The surface we are looking at belongs to MazF1, an endoribonuclease from Rugosimonospora. Our binder, a nanobody, covers a set of strands and loops where hydrophobic side chains lie among several arginines.

Here is the target: MVTGAARRGDAGGGPRSAEVRPISGRRSPHPRRGQVYWLDVPGVGRRPWLIVSADEINRTAELDHVVAVRVSTADRRRHLPTVVALGPGEPLSGSVLAGTVMQVRRDRFVELAGTLSPDVMSSVDIALRETLGLR

And here is the starting nanobody: QVQLVESGGRLVQTGGSLRLSCAASGDTFSLFLVGWFRQAPGKEREFVAAIFWSDDSTYYADSVAGRFTISRDNAKNTVALQMNSLKPEDTAIYYCAAVGLGSTDLRYLYWGQGTQVTVSS

Numbering runs sequentially along each chain, not by an antibody scheme. Every structure and every effect on binding here comes from computer prediction, and none is measured.

At the start, the binder's CDR2 faces the target's Val44, Arg47, Arg70 and Arg77. Phe32 of CDR1 rests on the target's Trp49, Arg70 and Met102, while CDR3 reaches the target's Leu39, Pro42 and the stretch from Met102 to Arg108. Each design makes a substitution in the best nanobody so far, which we call the baseline.

## Design 1: S103Y

Following S103Y, predicted binding to the target is reduced. The binder's Ser103, in CDR3, only grazes the target's Met102, and the much larger tyrosine does no more. Next door, the binder's Thr104 loses its packing on the target's Val104, so the ring may disturb the loop, although small contacts appear elsewhere. We keep serine.

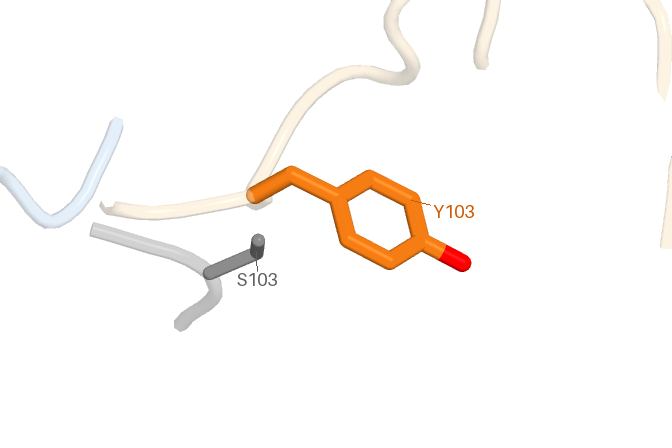
S103Y, with no target residue near enough to draw; in the close-ups, the old side chain is gray, the new one orange and target residues blue. In every panel, a dashed line is a polar contact in that particular model; the text goes by what most predictions agree on, which may be fewer bonds.

## Design 2: S57R

For S57R, the computed verdict is strongly unfavorable. The binder's Ser57, in CDR2, lies at the fringe of the target's Arg70 and Arg76. With arginine there, the model finds no reliable binding arrangement. A long, positive side chain is plausibly both crowded and repelled.

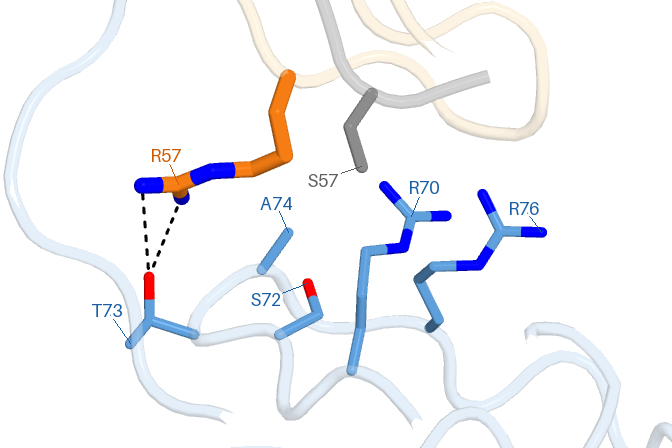
S57R beside the target's Arg70, Ser72 and Arg76.

## Design 3: T104Q

Once T104Q is made, the modelled interaction is about as strong as in the baseline. In CDR3, Thr104 hydrogen-bonds to the target's His65 and pairs backbone to backbone with its Arg105. Glutamine gives up those bonds and the packing on the target's Val104, but hydrogen-bonds to its Gln103. The gains and losses seem to cancel, and threonine stays.

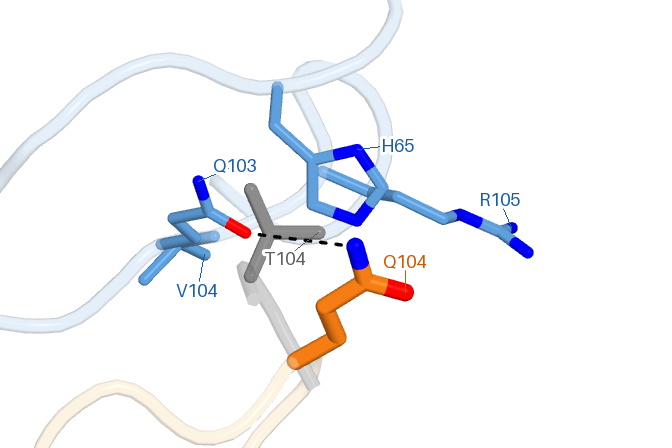
T104Q with the target's His65, Gln103, Val104 and Arg105.

## Design 4: Y59W

With Y59W, the predicted affinity falls. Tyr59, in the binder's CDR2, lies against the target's Val44 and Arg47 and hydrogen-bonds to that arginine. Tryptophan keeps the packing and also reaches the target's Ala6, Arg7 and Arg8, but loses the bond. Notice that touching more residues need not help: the larger ring may simply fit less well.

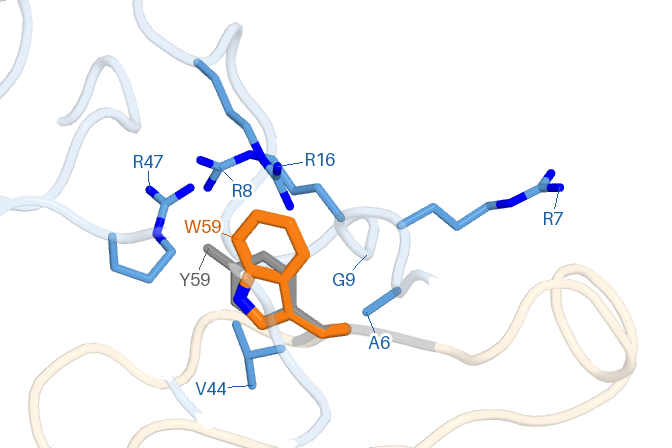
Y59W with the target's Ala6 to Gly9, Val44 and Arg47, the old binder superimposed on the new pose.

## Design 5: Y59D

Following Y59D, binding is expected to weaken. Aspartate forms a salt bridge with the target's Arg47 and still touches its Val44, but the ring's packing on the arginine is gone. The binder shifts, and its Leu33 leaves the target's Val44. Charge pairing apparently cannot replace the ring's broad face.

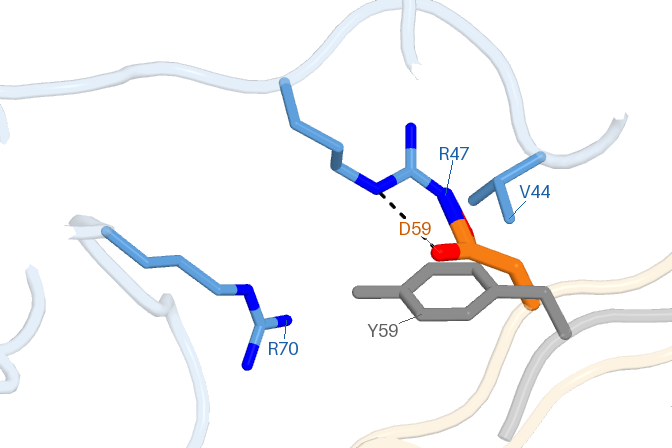
Y59D with the target's Val44, Arg47 and Arg70.

## Design 6: Y108S

Looking at Y108S, the predicted verdict is very unfavorable. The binder's Tyr108, in CDR3, rests on the target's Pro42 and hydrogen-bonds to its backbone. With serine, no trustworthy pose emerges. Aromatic rings sit well against proline, and serine, though it has a hydroxyl, is probably too short for either job.

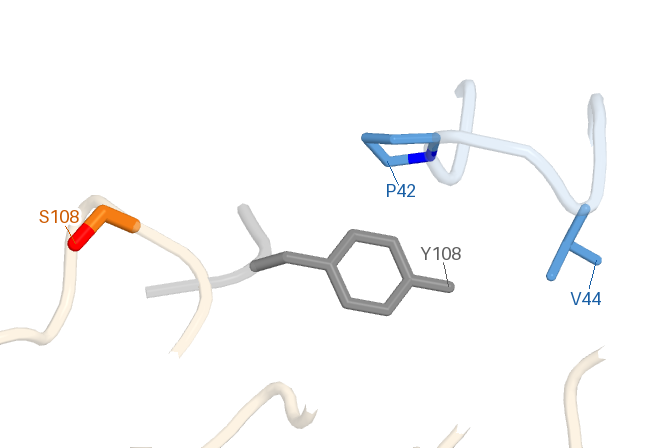
Y108S near the target's Pro42 and Val44, the variant superimposed on the earlier design's pose.

## Design 7: Y59K

Once Y59K is made, the computed interaction is severely undermined. The model cannot place the binder with confidence, so we have no new contacts to read. Lysine removes the ring from the target's Val44 and Arg47 and likely brings a positive charge up against that arginine.

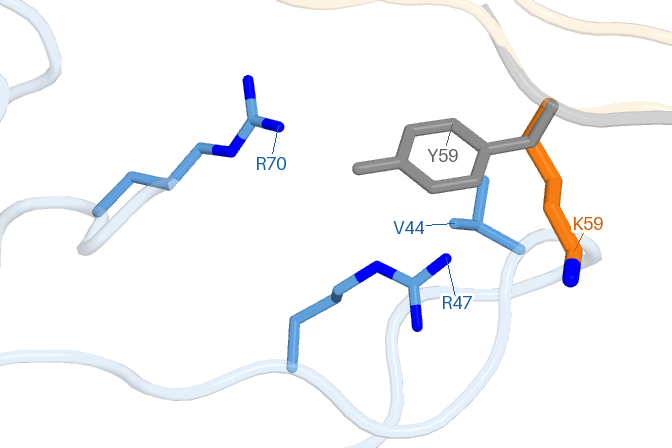
Y59K with the target's Val44, Arg47 and Arg70.

## Design 8: Y59F

With Y59F, the predicted affinity stays about where it was. Phenylalanine loses the hydrogen bond to the target's Arg47 but preserves the packing on both Arg47 and Val44. This suggests that the hydroxyl is dispensable, and that tryptophan's trouble is its size or shape. Our baseline is still the starting nanobody.

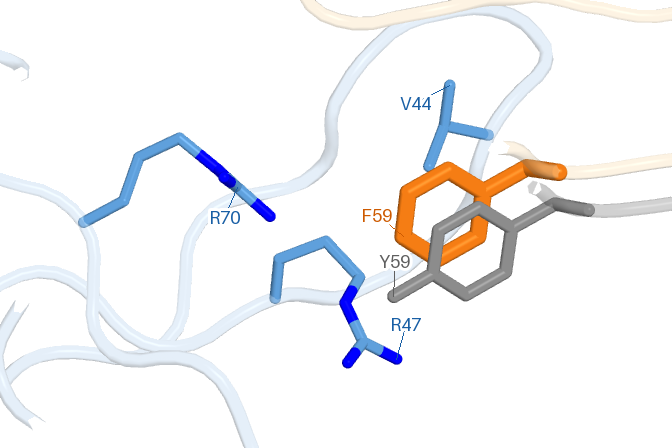
Y59F with the target's Val44, Arg47 and Arg70.

## Design 9: A50Q

Following A50Q, predicted binding drops sharply. The binder's Ala50, in CDR2, only brushes the target's Val44, and with glutamine no dependable complex is found. A light contact does not guarantee spare room. A longer, polar side chain probably crowds this hydrophobic target loop.

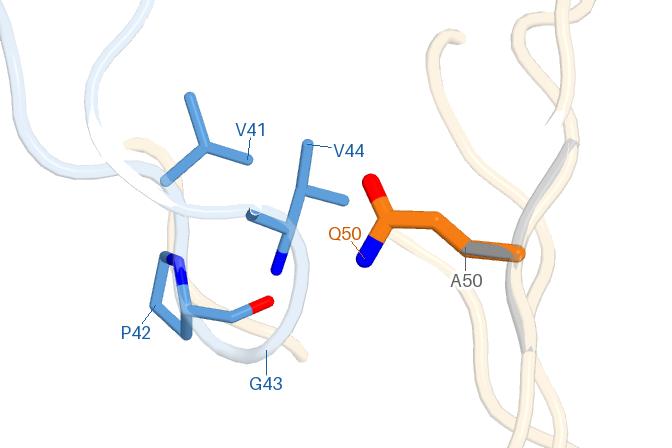
A50Q beside the target's Val41 to Val44, the variant superimposed on the earlier design's pose.

## Design 10: S54D

For S54D, the modelled verdict is strongly favorable. At position 54 in CDR2, the original contact is a backbone hydrogen bond with the target's Arg77. Aspartate instead makes a salt bridge with the target's Arg70 and packs on its Thr100. The binder's Asp55, already paired with Arg70, trades its own backbone bond with Arg77 for a hydrogen bond to the target's Ser72.

An arginine can engage more than one carboxylate, and that reinforced pairing is the likely source of the gain. S54D becomes the baseline.

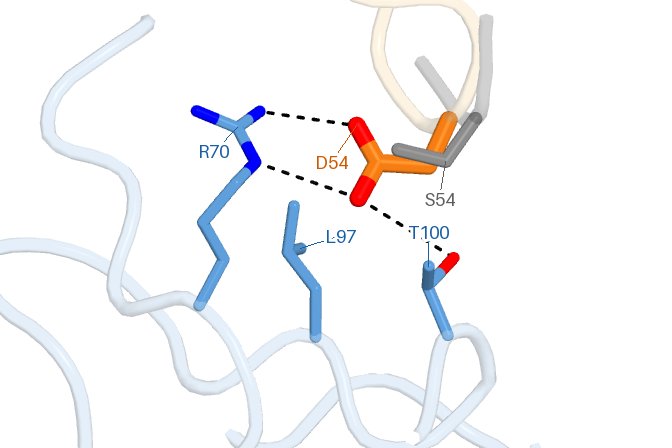
S54D with the target's Arg70, Leu97 and Thr100.

## Design 11: D55E

Once D55E is made, the predicted interaction is greatly weakened. Glutamate keeps the salt bridge to the target's Arg70, but loses aspartate's hydrogen bond to the target's Ser72 and its packing on Leu97. The binder's Ser57 also loses the hydrogen bond it makes to Arg70 in this baseline. The charge is identical, so the extra methylene presumably upsets a closely fitted network.

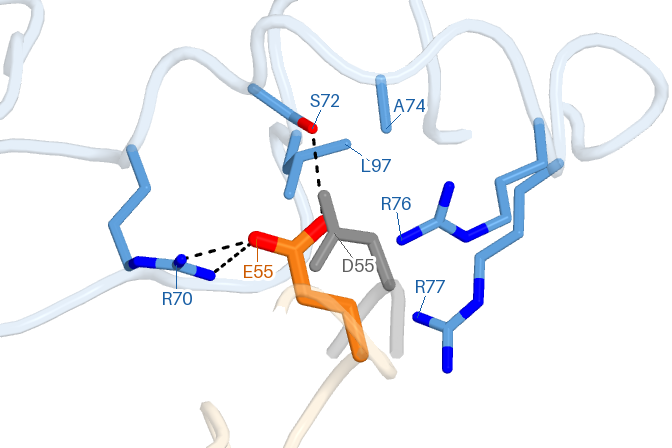
D55E among the target's Arg70, Ser72, Arg77 and Leu97.

## Design 12: D105W

With D105W, the expected affinity hardly moves. Position 105, in the binder's CDR3, makes a backbone hydrogen bond with the target's Arg108 in both versions. Tryptophan adds packing on the target's Arg105 and Arg108, perhaps only making up for the negative charge removed near them. We keep aspartate.

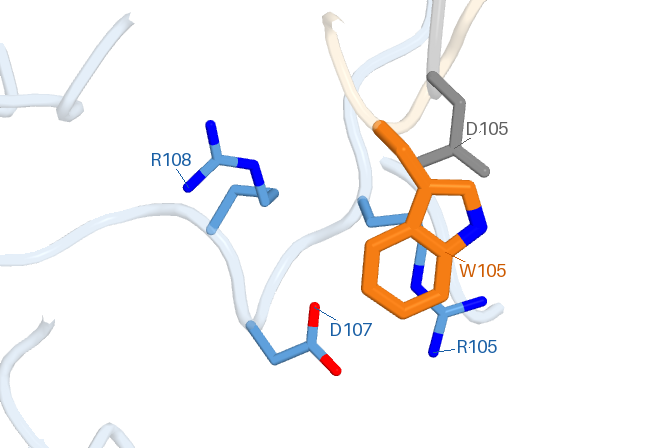
D105W with the target's Arg105, Asp107 and Arg108.

## Design 13: F52Y

Following F52Y, computed binding is reduced. Phe52, in the binder's CDR2, spans the target's Val44 and Arg70, whereas tyrosine holds only the arginine. The binder's Phe47 also leaves Val44, and its Ser57 loses the bond to Arg70. New contacts elsewhere do not compensate, and the added hydroxyl seems a poor fit in this partly hydrophobic spot.

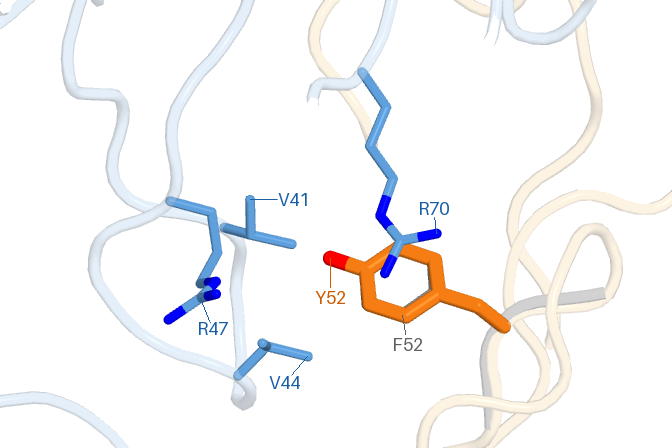
F52Y with the target's Val41, Val44, Arg47 and Arg70, the old binder superimposed on the new pose.

## Design 14: L101N

Looking at L101N, the predicted verdict is neutral. The binder's Leu101, in CDR3, sits against the target's Met102, which the polar asparagine hardly reaches. That hydrophobic contact appears to contribute little, but with nothing gained, leucine stays.

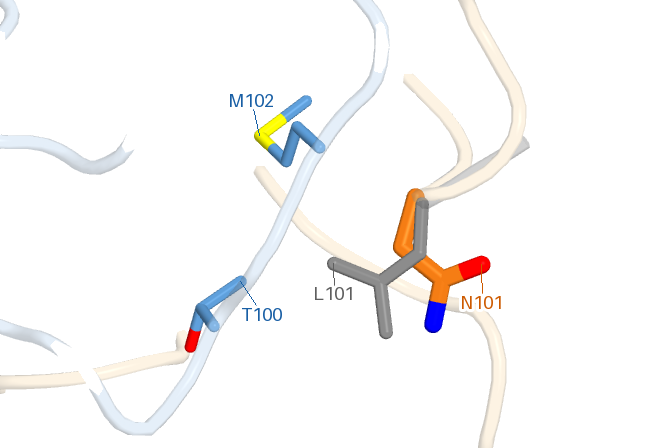
L101N beside the target's Thr100 and Met102.

## Design 15: L106N

Once L106N is made, the modelled interaction is weakened. In the baseline, Leu106 of CDR3 nestles against the target's Leu39 and Trp49. Asparagine only skims them, and the binder's Ser57 loses its bond to the target's Arg70. This is the same chemical swap as at position 101, but here the patch seems to need a nonpolar partner.

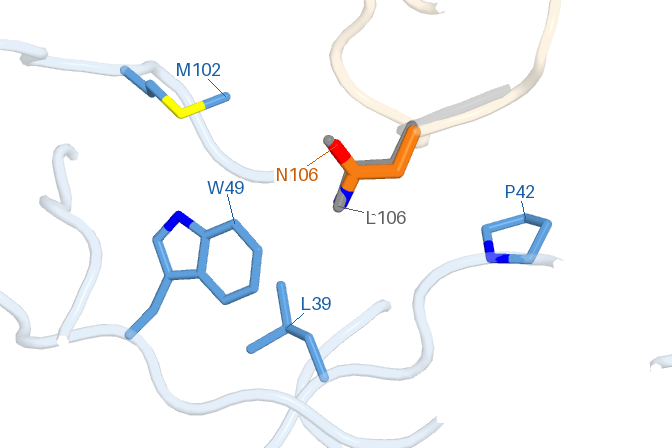
L106N with the target's Leu39, Pro42, Trp49 and Met102, the old binder superimposed on the new pose.

## Design 16: D56W

With D56W, the predicted affinity is essentially unchanged. Asp56, in CDR2, pairs with the target's Arg77 in the starting design, but in this baseline it merely grazes the target's Arg76. Tryptophan is just as loosely engaged, with Arg77, and the binder's Ser57 again loses its bond to the target's Arg70 without evident cost. The position looks peripheral, and aspartate stays.

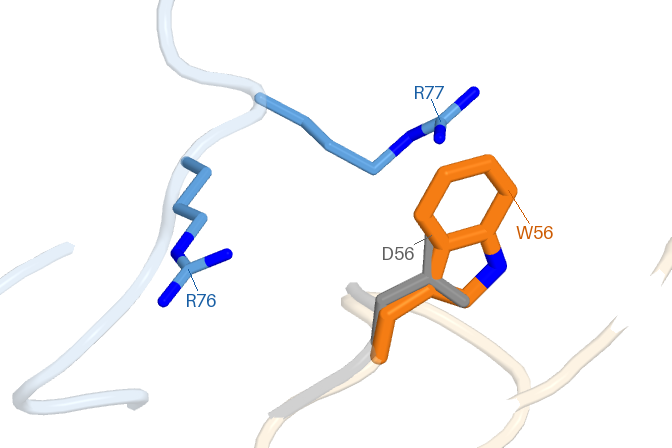
D56W near the target's Arg76 and Arg77.

## Design 17: S103N

Following S103N, predicted binding is enhanced. The binder's Ser103 lightly touches the target's Met102 and Gln103, and asparagine has no lasting target contact at all, so direct contacts do not explain the gain.

Elsewhere, the binder's Asp105 now packs on the target's Arg108, its Leu106 on the target's Val104, and its Asp54 on the target's Leu97. Position 103 may act through the shape of CDR3, which would also fit the earlier tyrosine result. S103N joins S54D in the baseline.

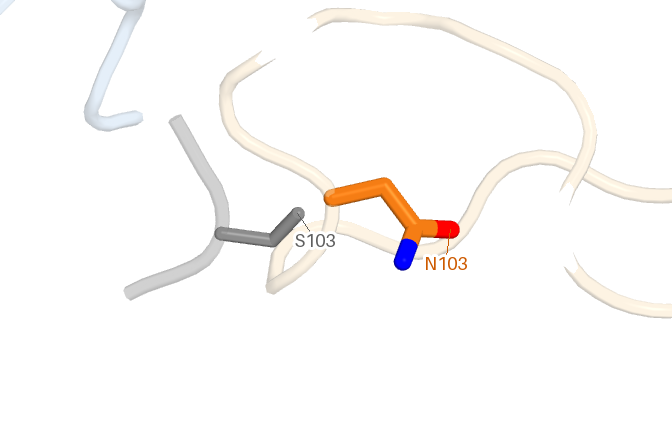
S103N, with no target residue near enough to draw.

## Design 18: Y59D

For Y59D on this baseline, the computed verdict is unfavorable. As before, aspartate forms a salt bridge with the target's Arg47, gives up the ring's packing on it, and shifts the pose. The binder's Asp105 and Leu106 lose their newly gained packing on the target's Arg108 and Val104. Seeing this on both backgrounds supports the idea that the ring helps seat the nanobody, and tyrosine stays.

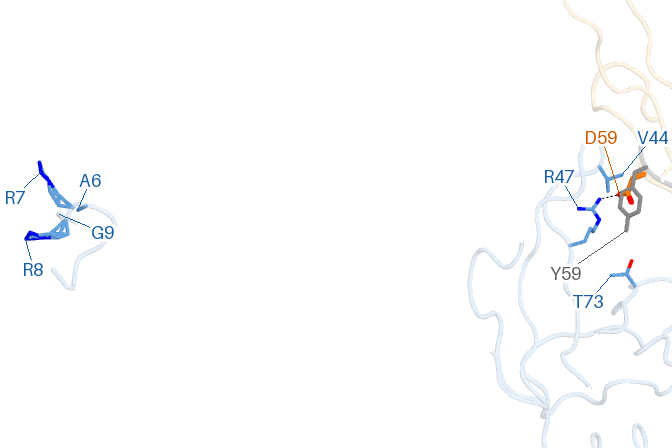
Y59D with the target's Ala6 to Gly9, Val44, Arg47 and Thr73.

## The resulting nanobody

The best design overall carries S54D+S103N. It is predicted to bind far better than the starting nanobody, and its interface is modelled with confidence.

Here is its sequence: QVQLVESGGRLVQTGGSLRLSCAASGDTFSLFLVGWFRQAPGKEREFVAAIFWDDDSTYYADSVAGRFTISRDNAKNTVALQMNSLKPEDTAIYYCAAVGLGNTDLRYLYWGQGTQVTVSS

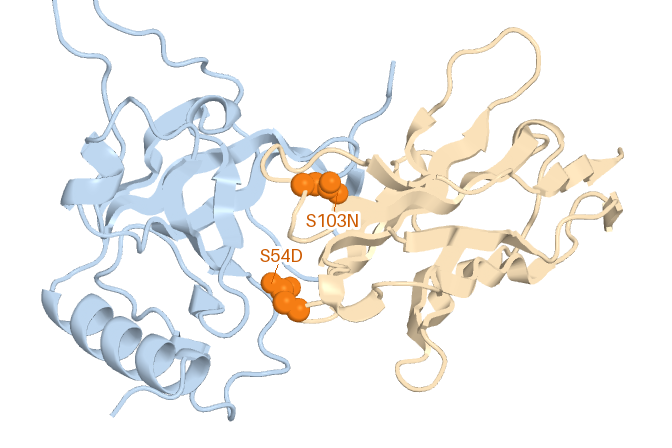
The whole final complex, with the target pale blue, the binder pale orange and the side chains that differ from the start as orange spheres.

## What this target wants

The predictions favor short acidic side chains around the target's Arg70. The binder's Asp54 and Asp55 both pair with it, and Ser57 adds a hydrogen bond. Length matters as well as charge, since glutamate at 55 fares much worse in the model.

They also favor well-fitted rings and nonpolar packing. On the binder, that means phenylalanine at 52 and tyrosine or phenylalanine at 59 against the target's Val44 and neighboring arginines. It means tyrosine at 108 on the target's Pro42, and leucine at 106 on the target's Leu39 and Trp49. The binder's Phe32 and Phe47 contribute packing too, though neither is varied here.

In CDR3, asparagine is preferred at 103, apparently for indirect reasons. Binder positions 56, 101, 104 and 105 each tolerate the substitution tried, without a predicted gain.

Finally, the predictions argue against positive charge at binder positions 57 and 59, close to the target's arginines. They also disfavor glutamine in place of the small Ala50, tyrosine at 52 or 103, tryptophan at 59, and small polar residues in place of Tyr59, Leu106 or Tyr108, even where, as at 59, the exchange brings a salt bridge.